# Designing a minibinder for a bacterial HTH LytTR-type domain-containing protein

The target is a bacterial HTH LytTR-type domain-containing protein.

Target sequence: MKITVEHVSVTENEVILRCPELDQEMLHILSLLRSGLQRLCVWNDEREVTLLTPDEMVYCESVDERTFVYAASTVYQTALSLAEVEGRYGETGCCRISKSAVVNLHHIRSLKSMPAGRIEAVLETGEKLLVSRHYAPLLRERLGL

Starting minibinder: NNRILSVREMRDILDEEVYKIERGKELSPDQYAQIAALLNAFDREIEEAGEMAYDTFMPLLEEQLEKVRAIINQ

Backbone model:
């Protein structure tokens, strides 16, 4: 497969799929692209609805069966469970890190080892999250560590 | 409700509750070693006990959290 990147002046970034047929390989690539572009419906404390791209989600936290979605400077809620967030956005970078949290791997700045095989993830926002010992191997695998 | 907790559920709660005490603290290597020893010892107790009721587990957990607080504040 040939991948070409052009640095051109455009008002909106483009992805162009060129193929003789939309075969199984190309359908899989299209599915991955659609996953990455799939916006999450969220709302704020004033019930204003917003659509987030996967990259705008920094991490999610479950508290009392409510799912909070942390963006760069704003906290929202979503109707999805953590399991649904994990399943839907796993291919775009979301990874379960504890029973109560899912992180977007693209927003991790660094990792620090903690006692008993736990990890502290430091986010680009400066926030710190626990990776519990059960989920630490998954995180290392996803990051190639 | 006093539901039954599995070993995994108790371990997950332990990891999260201990981290809430550790977060934001600058700990020495010796403090980290003491916390690791505590976590490993309690983990063995959980494994030996197996499943236990929430109301039985939470007082035991609180005992461990007080030990962690003592280590951090020494």
């Amino acid at each position: 497969m040939k991948i070409t990147v052009e640095h051109v002046s455009v008002t909106e970034n483009e992805v162009i799929l060129r193929c003789p047929e939309l075969d199984q390989e190309m359908l899989h690539i299209l599915s991955l692209l659609r996953s990455g572009l799939q916006r999450l419906c969220v709302w704020n404390d004033e019930r204003e609805v917003t659509l987030l791209t996967p990259d705008e989600m920094v991490y999610c936290e479950s508290v009392d069966e409510r799912t909070f979605v942390y963006a760069a400077s704003t906290v929202y809620q979503t109707a999805l469970s953590l399991a649904e967030v994990e399943g839907r956005y796993g291919e775009t970078g979301c990874c379960r890190i504890s029973k109560s949290a899912v992180v977007n791997l693209h927003h991790i700045r660094s990792l620090k080892s903690m006692p008993a095989g736990r990890i502290e993830a430091v986010l680009e926002t400066g926030e710190k999250l626990l990776v519990s010992r059960h989920y630490a191997p998954l995180l290392r695998e996803r990051l190639g560590l | 409700n006093n539901r039954i907790l599995s070993v995994r559920e108790m371990r997950d709660i332990l990891d999260e509750e201990v981290y809430k005490i550790e977060r934001g603290k600058e700990l020495s290597p010796d403090q980290y070693a003491q916390i690791a020893a505590l976590l490993n010892a309690f983990d063995r107790e959980i494994e030996e006990a197996g499943e236990m009721a929430y109301d039985t587990f939470m007082p035991l957990l609180e005992e461990q959290l007080e030990k962690v607080r003592a280590i951090i504040n020494q």

All structures and binding effects described here come from computational prediction, and none from a laboratory measurement.

## Y32T

What happens when Y32, on the binder's second helix, shrinks to threonine? Predicted affinity stays about the same, and the starting design is kept. The tyrosine lies against the target's M114 and P115, while threonine reaches only P115. In this setting, the ring's contact with M114 appears dispensable.

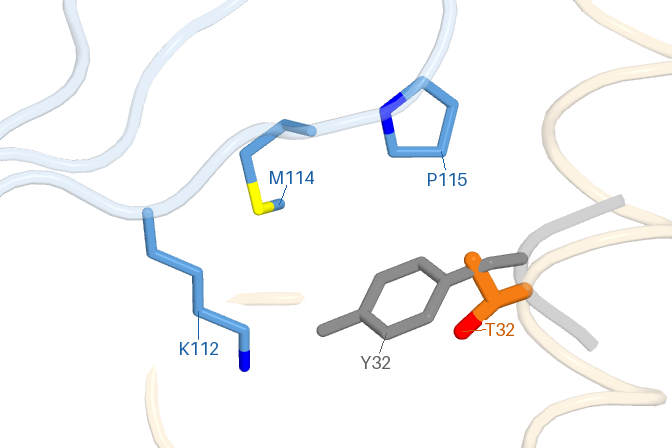
Y32T, with the old side chain in gray, the new one in orange and target residues K112, M114 and P115 in blue. Throughout, dashed lines are the polar contacts of just the one model drawn; the text goes by what most predictions agree on, which may be fewer bonds.

## Y19Q

Can glutamine stand in for Y19 on the binder's first helix? Predicted affinity falls sharply. The tyrosine nestles among the target's M114, E120, L129 and L130 and hydrogen bonds to E120. Glutamine instead bonds to the target's L130 backbone and touches S132, and the binder shifts. A flexible amide can form hydrogen bonds, but it probably cannot replace the broad surface of a ring.

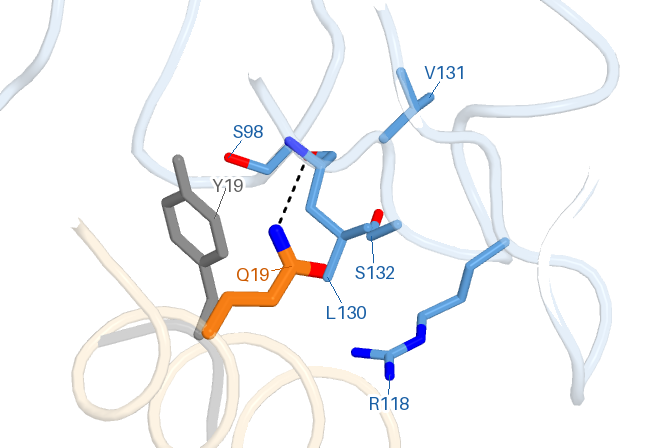
Y19Q in an overlay of the two binders, near target residues S98, R118, L130 and S132.

## D15V and E22D

What if the first helix takes both D15V and E22D? The variant is predicted to bind much more weakly. The binder's D15 and E22 form salt bridges with the target's R133 and R118, respectively. After the mutations, the binder docks differently, with V15 against the target's W43 and D22 paired with the target's R39. Removing one charge and shortening the other's reach may undo the original arrangement, though their effects cannot be separated here.

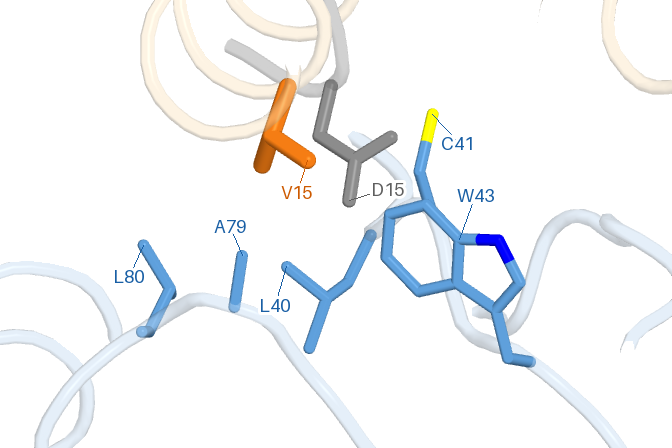
D15V in an overlay of the two binders, near target residues L40, C41 and W43.

## Y19E

How does glutamate fare at binder position 19? The modelled interface deteriorates severely, and the binder has no reliable placement from which to read new contacts. One plausible reason is that the mutation removes the ring and puts a negative charge beside the target's E120, formerly its hydrogen bond partner.

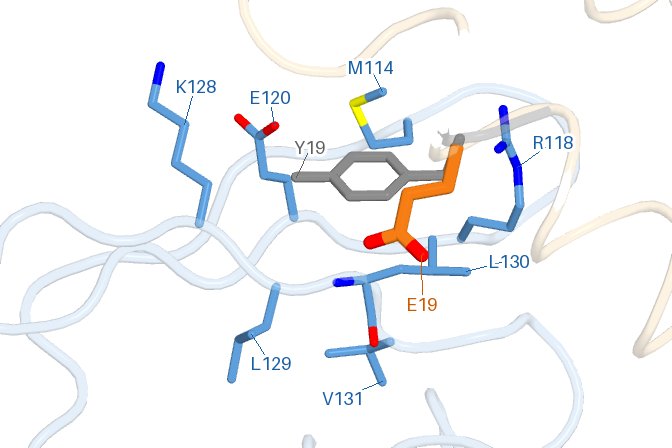
Y19E superimposed on the earlier pose, with target residues M114, E120, L129 and L130.

## E22H

What does histidine do in place of the binder's E22? Predicted affinity decreases greatly. Glutamate rests against the target's M114 and pairs with R118, whereas histidine only grazes M114. The binder's Y19 also loses its contact with that methionine. Histidine is mostly neutral, so the result suggests that a negative charge facing the target's R118 matters.

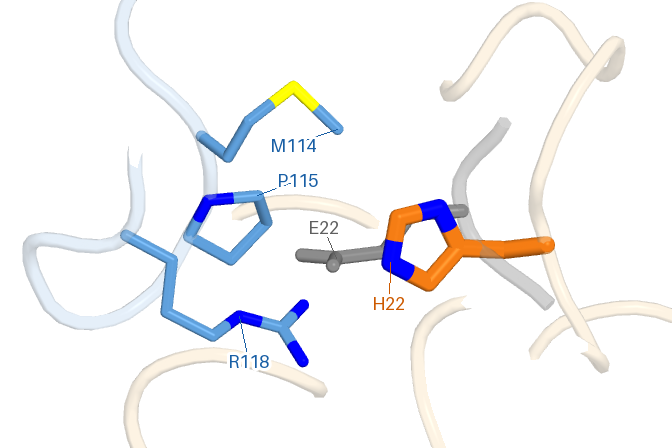
E22H beside target residues M114, P115 and R118.

## R8E and E9D

What follows from combining R8E and E9D, early in the first helix? The modelled interface improves, and this variant becomes the best design so far. The binder's R8 hydrogen bonds to the target's H134 and Y135, while E8 only brushes the target's K99 and H134. Position 9, previously without a steady partner, now forms a salt bridge with K99. The binder's D12 also gains contact with the target's S98 and hydrogen bonds to S132 and the K99 backbone. A more acidic patch plausibly suits that lysine, but neither mutation can be credited alone.

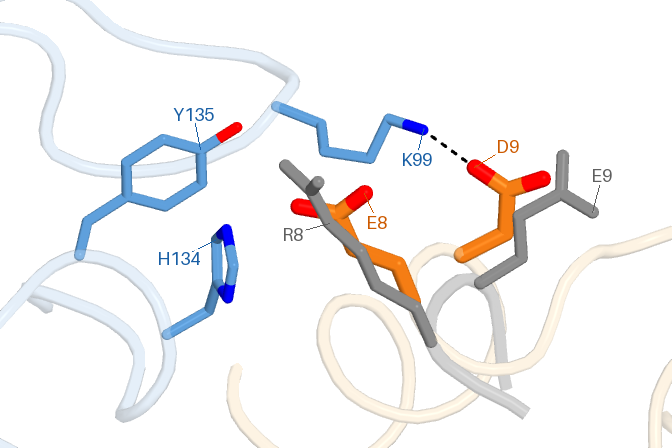
R8E and E9D with target residues K99, H134 and Y135.

## Y19R

With R8E and E9D carried forward, how does arginine serve at position 19? This variant is predicted to bind far more weakly. Arginine might be expected to pair with the target's E120, but it finds the target's E61 instead, touching S98 and bonding to the L130 backbone. The binder shifts, and its D9 loses the salt bridge to the target's K99. A new charge pair seems a poor trade for the tyrosine's fit.

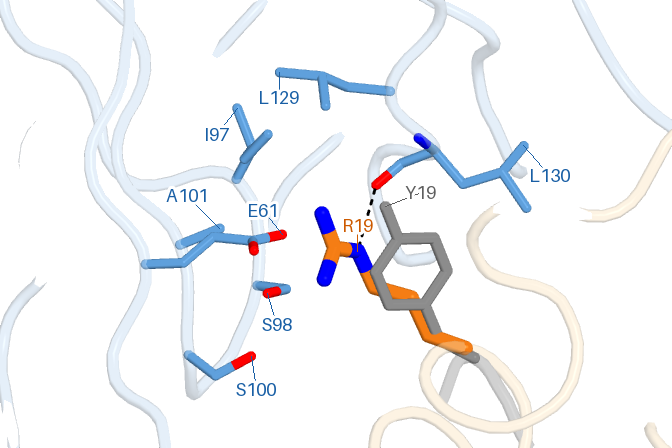
Y19R in an overlay of the two binders, near target residues E61, S98 and L130.

## E8D

Does it matter if the binder's E8 is shortened to aspartate? Predicted affinity is essentially unchanged, so E8 stays. Both acids make only glancing contact with the target's K99 and H134. With the charge preserved and no close fit to disturb, length appears to count for little.

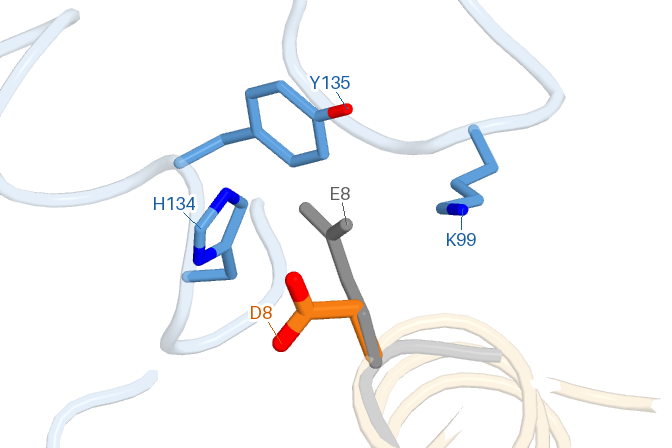
E8D near target residues K99, H134 and Y135.

## Y19L

Can a hydrophobic leucine do the job of the binder's Y19? Predicted affinity decreases. Leucine lies against the target's L130 and S132, giving up the tyrosine's contacts with M114 and E120. The binder moves, and its D9 salt bridge and D12 backbone bond to the target's K99 are lost. The penalty is milder than for arginine, perhaps because leucine preserves some nonpolar packing.

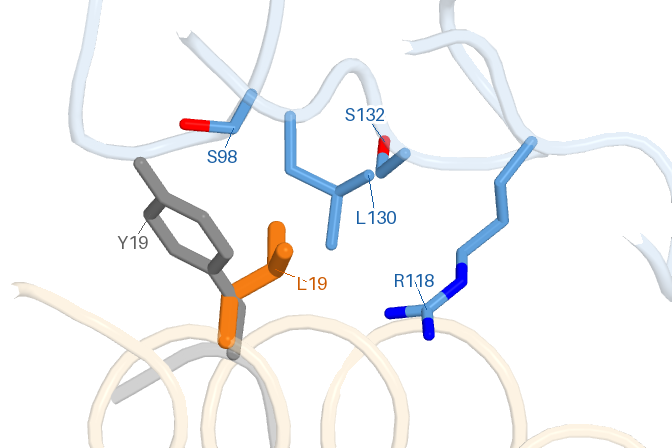
Y19L in an overlay of the two binders, near target residues S98, R118, L130 and S132.

## D15R and A36M

What comes of D15R on the first helix together with A36M on the second? The pair is predicted to destabilize the complex severely, leaving no trustworthy docking arrangement. The binder's D15 sits against the target's R118 and R133, where another arginine would probably be repelled. The binder's A36 touches the target's P115, where methionine could be too bulky. Either mutation, or both, may be responsible.

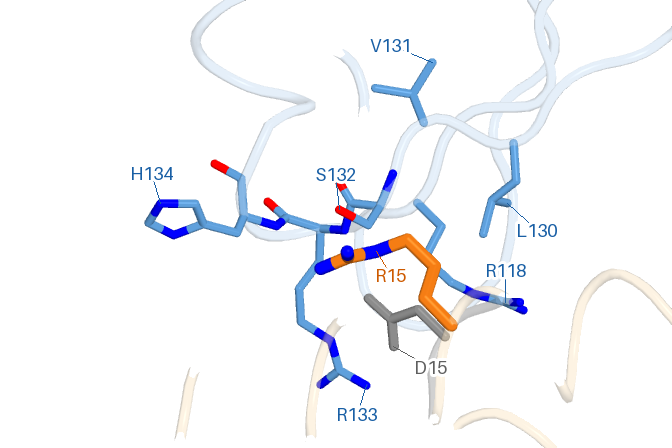
D15R superimposed on the earlier pose, with target residues R118, S132 and R133.

## Y19E alongside E8 and D9

Does Y19E behave differently now that the binder carries E8 and D9? Predicted affinity again falls steeply. In a shifted pose, glutamate only skims the target's S98 and S132, and the tyrosine's contacts with M114, E120 and L130 are gone. The binder's D9 also loses its salt bridge. Similar outcomes in two backgrounds suggest that an acid is poorly suited to this site.

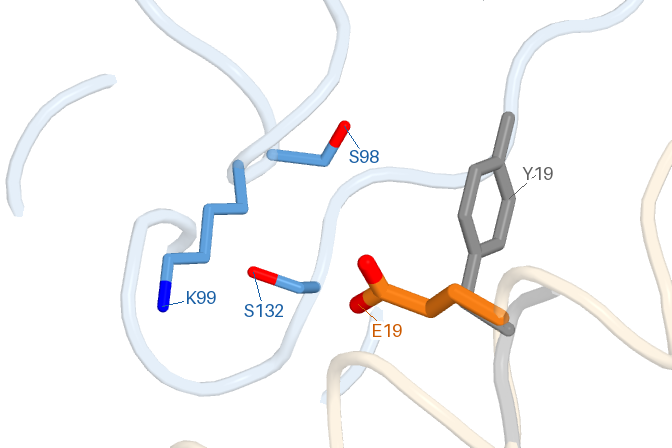
Y19E in an overlay of the two binders, near target residues S98, K99 and S132.

## V18I and N40D

What is the effect of V18I on the first helix plus N40D on the second? The modelled interface deteriorates. Isoleucine, like valine, hardly reaches the target's R118. N40 lightly touches the target's A116 and R133, while D40 has no consistent partner. Elsewhere, the binder's D12 loses its hydrogen bonds to the target's K99 backbone and S132. The small local differences do not explain that loss or show which mutation causes it.

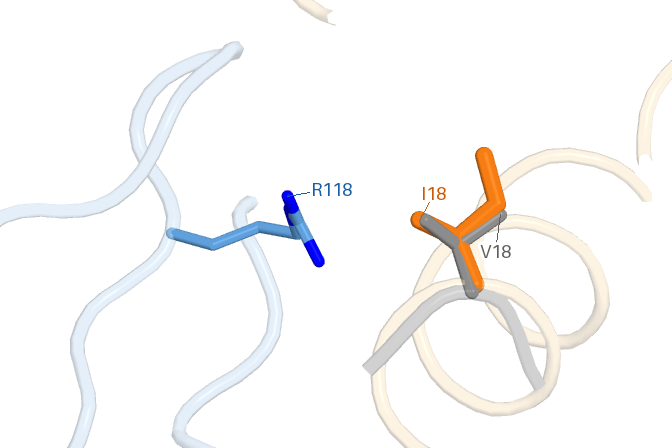
V18I beside the target's R118.

## D12L

What if the binder's D12, on the first helix, becomes leucine? The variant is predicted to bind much more weakly. Aspartate fits against the target's S98 and K99 and hydrogen bonds to the K99 backbone and S132. Leucine makes only faint contact with the target's S132, H134 and Y135. Its side chain cannot form hydrogen bonds, which probably leaves this polar site unsatisfied.

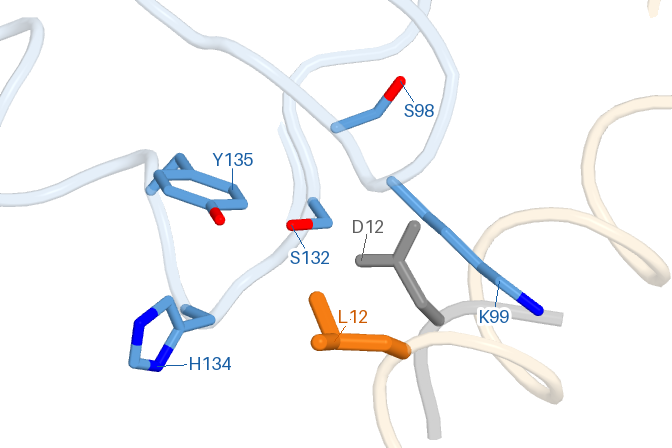
D12L with target residues S98, K99, S132, H134 and Y135.

## D43Q

How does the second helix respond when D43 becomes glutamine? Predicted affinity falls. The aspartate's salt bridge with the target's R133 gives way to a marginal touch, and the binder's D12 loses contact with the target's S98. A new hydrogen bond from the binder's R11 to the target's H134 apparently does not make up for the missing charge.

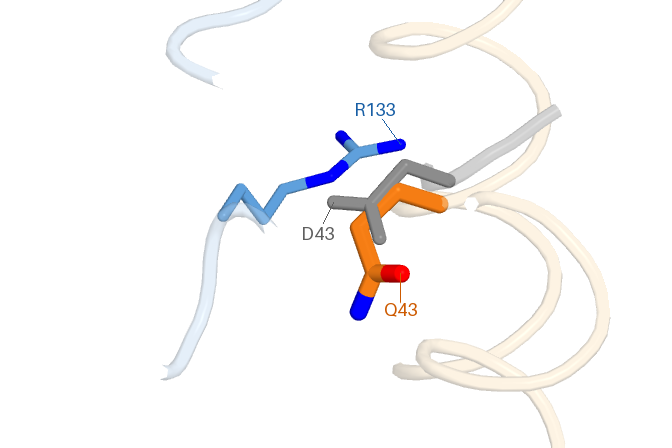
D43Q beside the target's R133.

## Y32F

What happens when the binder's Y32 loses its hydroxyl to become phenylalanine? Predicted affinity rises, and Y32F joins the best design so far. In this background, tyrosine contacts only the target's P115, while phenylalanine covers S113, M114 and P115. The binder's loop residue L27 also settles against that proline. Since threonine made little difference earlier, the gain may come from a fully nonpolar ring seating more closely than either hydroxyl-bearing side chain.

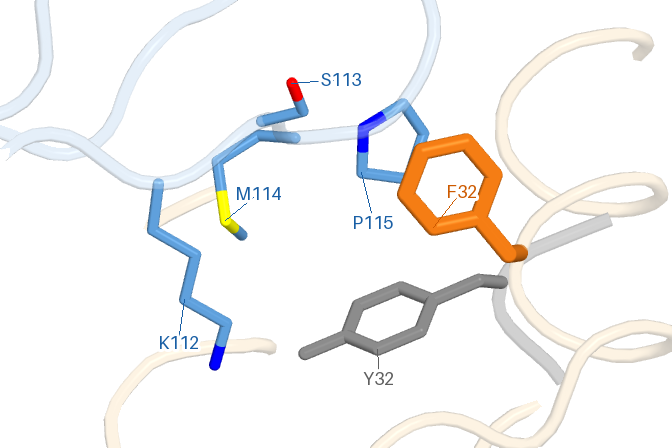
Y32F with target residues K112, S113, M114 and P115.

## Y19L and D43E

With F32 in place, what do Y19L and D43E do together? They are predicted to destabilize the complex greatly. The binder's D43 now merely touches the target's R133, and the longer E43 restores a salt bridge. However, leucine again abandons the target's M114 and E120, the pose shifts, and the binder's D9 loses its salt bridge. The earlier Y19L result makes leucine the likelier cause, although D43E is not tested alone.

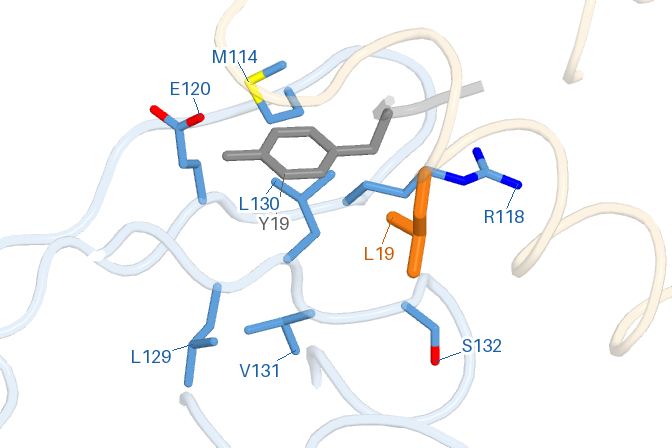
Y19L among target residues M114, E120, L130 and S132.

## D15W

Can tryptophan take the place of the binder's D15? The modelled interface deteriorates markedly. The ring lies against the target's A116, R118 and R133, but lacks the aspartate's salt bridge to R133 and its hydrogen bond to that residue's backbone. The binder's neighbouring D12 and E16 lose hydrogen bonds too. Extra surface seems no substitute for a small, well-placed charge.

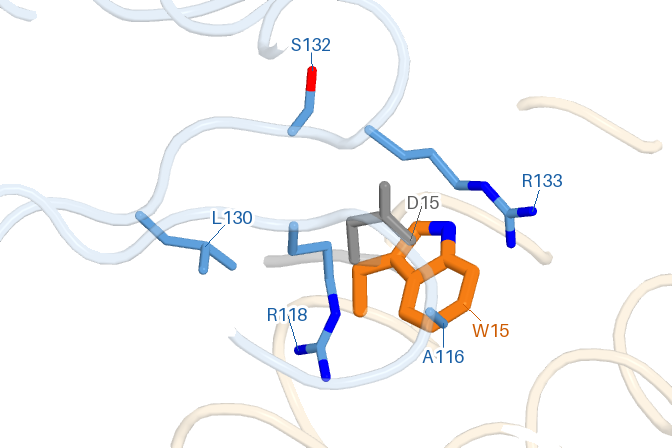
D15W with target residues A116, R118, S132 and R133.

## E16Q

What if E16, on the first helix, trades its acid for the amide of glutamine? The variant is predicted to bind more tightly, and the mutation is kept. Glutamate hydrogen bonds to the target's S98. Glutamine rests against the target's S98 and L130 and hydrogen bonds to S132 and the L130 backbone. An amide can donate hydrogen bonds as well as accept them, which probably lets it engage backbone that a carboxylate cannot.

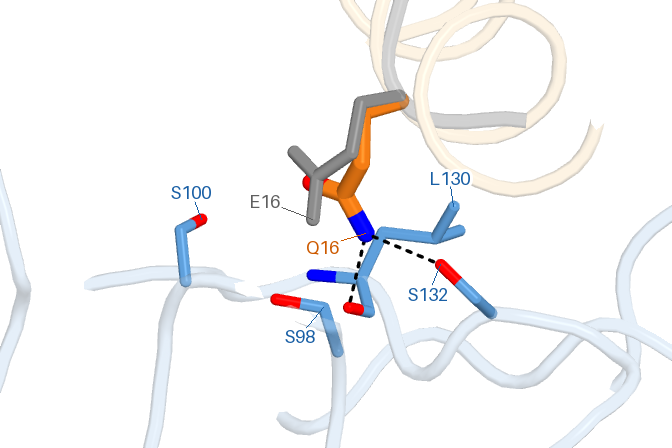
E16Q with target residues S98, S100, L130 and S132.

## The resulting design

The best design overall carries R8E, E9D, E16Q and Y32F. It is predicted to bind far more tightly than the starting design, and its interface is modelled with confidence.

Final sequence: NNRILSVEDMRDILDQEVYKIERGKELSPDQFAQIAALLNAFDREIEEAGEMAYDTFMPLLEEQLEKVRAIINQ

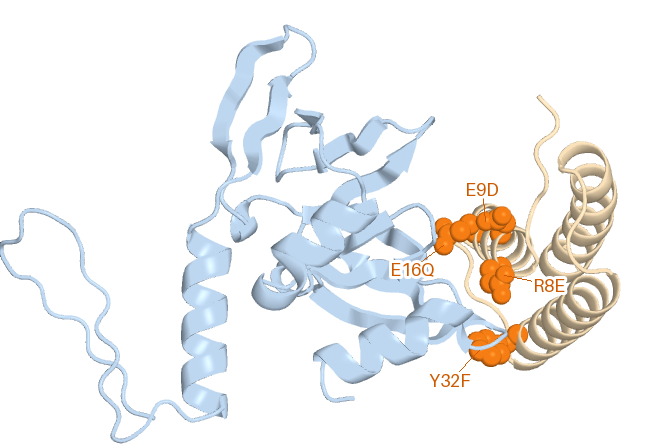
The whole final complex, with the target in pale blue, the binder in pale orange and the side chains that differ from the start as orange spheres.

## What does this target want from a binder?

The predictions favor a first helix anchored by tyrosine at position 19, with its ring against the target's M114 and L130 and a hydrogen bond to E120. Glutamine, glutamate, arginine and leucine all lower predicted affinity there and disturb the pose.

Around that anchor, they favor acids in specific places: D15 at the target's R133 and R118, E22 at the target's R118, and D12 at the target's S132 and K99 backbone. Acids at binder positions 8 and 9, near that lysine, are favored as a pair, with either glutamate or aspartate serving at 8. Negative charge is not preferred everywhere, since position 16 does better with a neutral amide that bonds to the target's L130 backbone.

On the second helix, the predictions favor phenylalanine at 32, which joins the binder's L27, I35 and A36 in a nonpolar cluster around the target's P115. They also prefer aspartate to glutamine at 43, near the target's R133.

The changes to avoid, by these predictions, are replacing Y19, putting hydrophobic side chains at 12 or 15, and removing the acid at 22 or 43. A positive charge at 15 is also suspect, although it appears only in a paired mutation.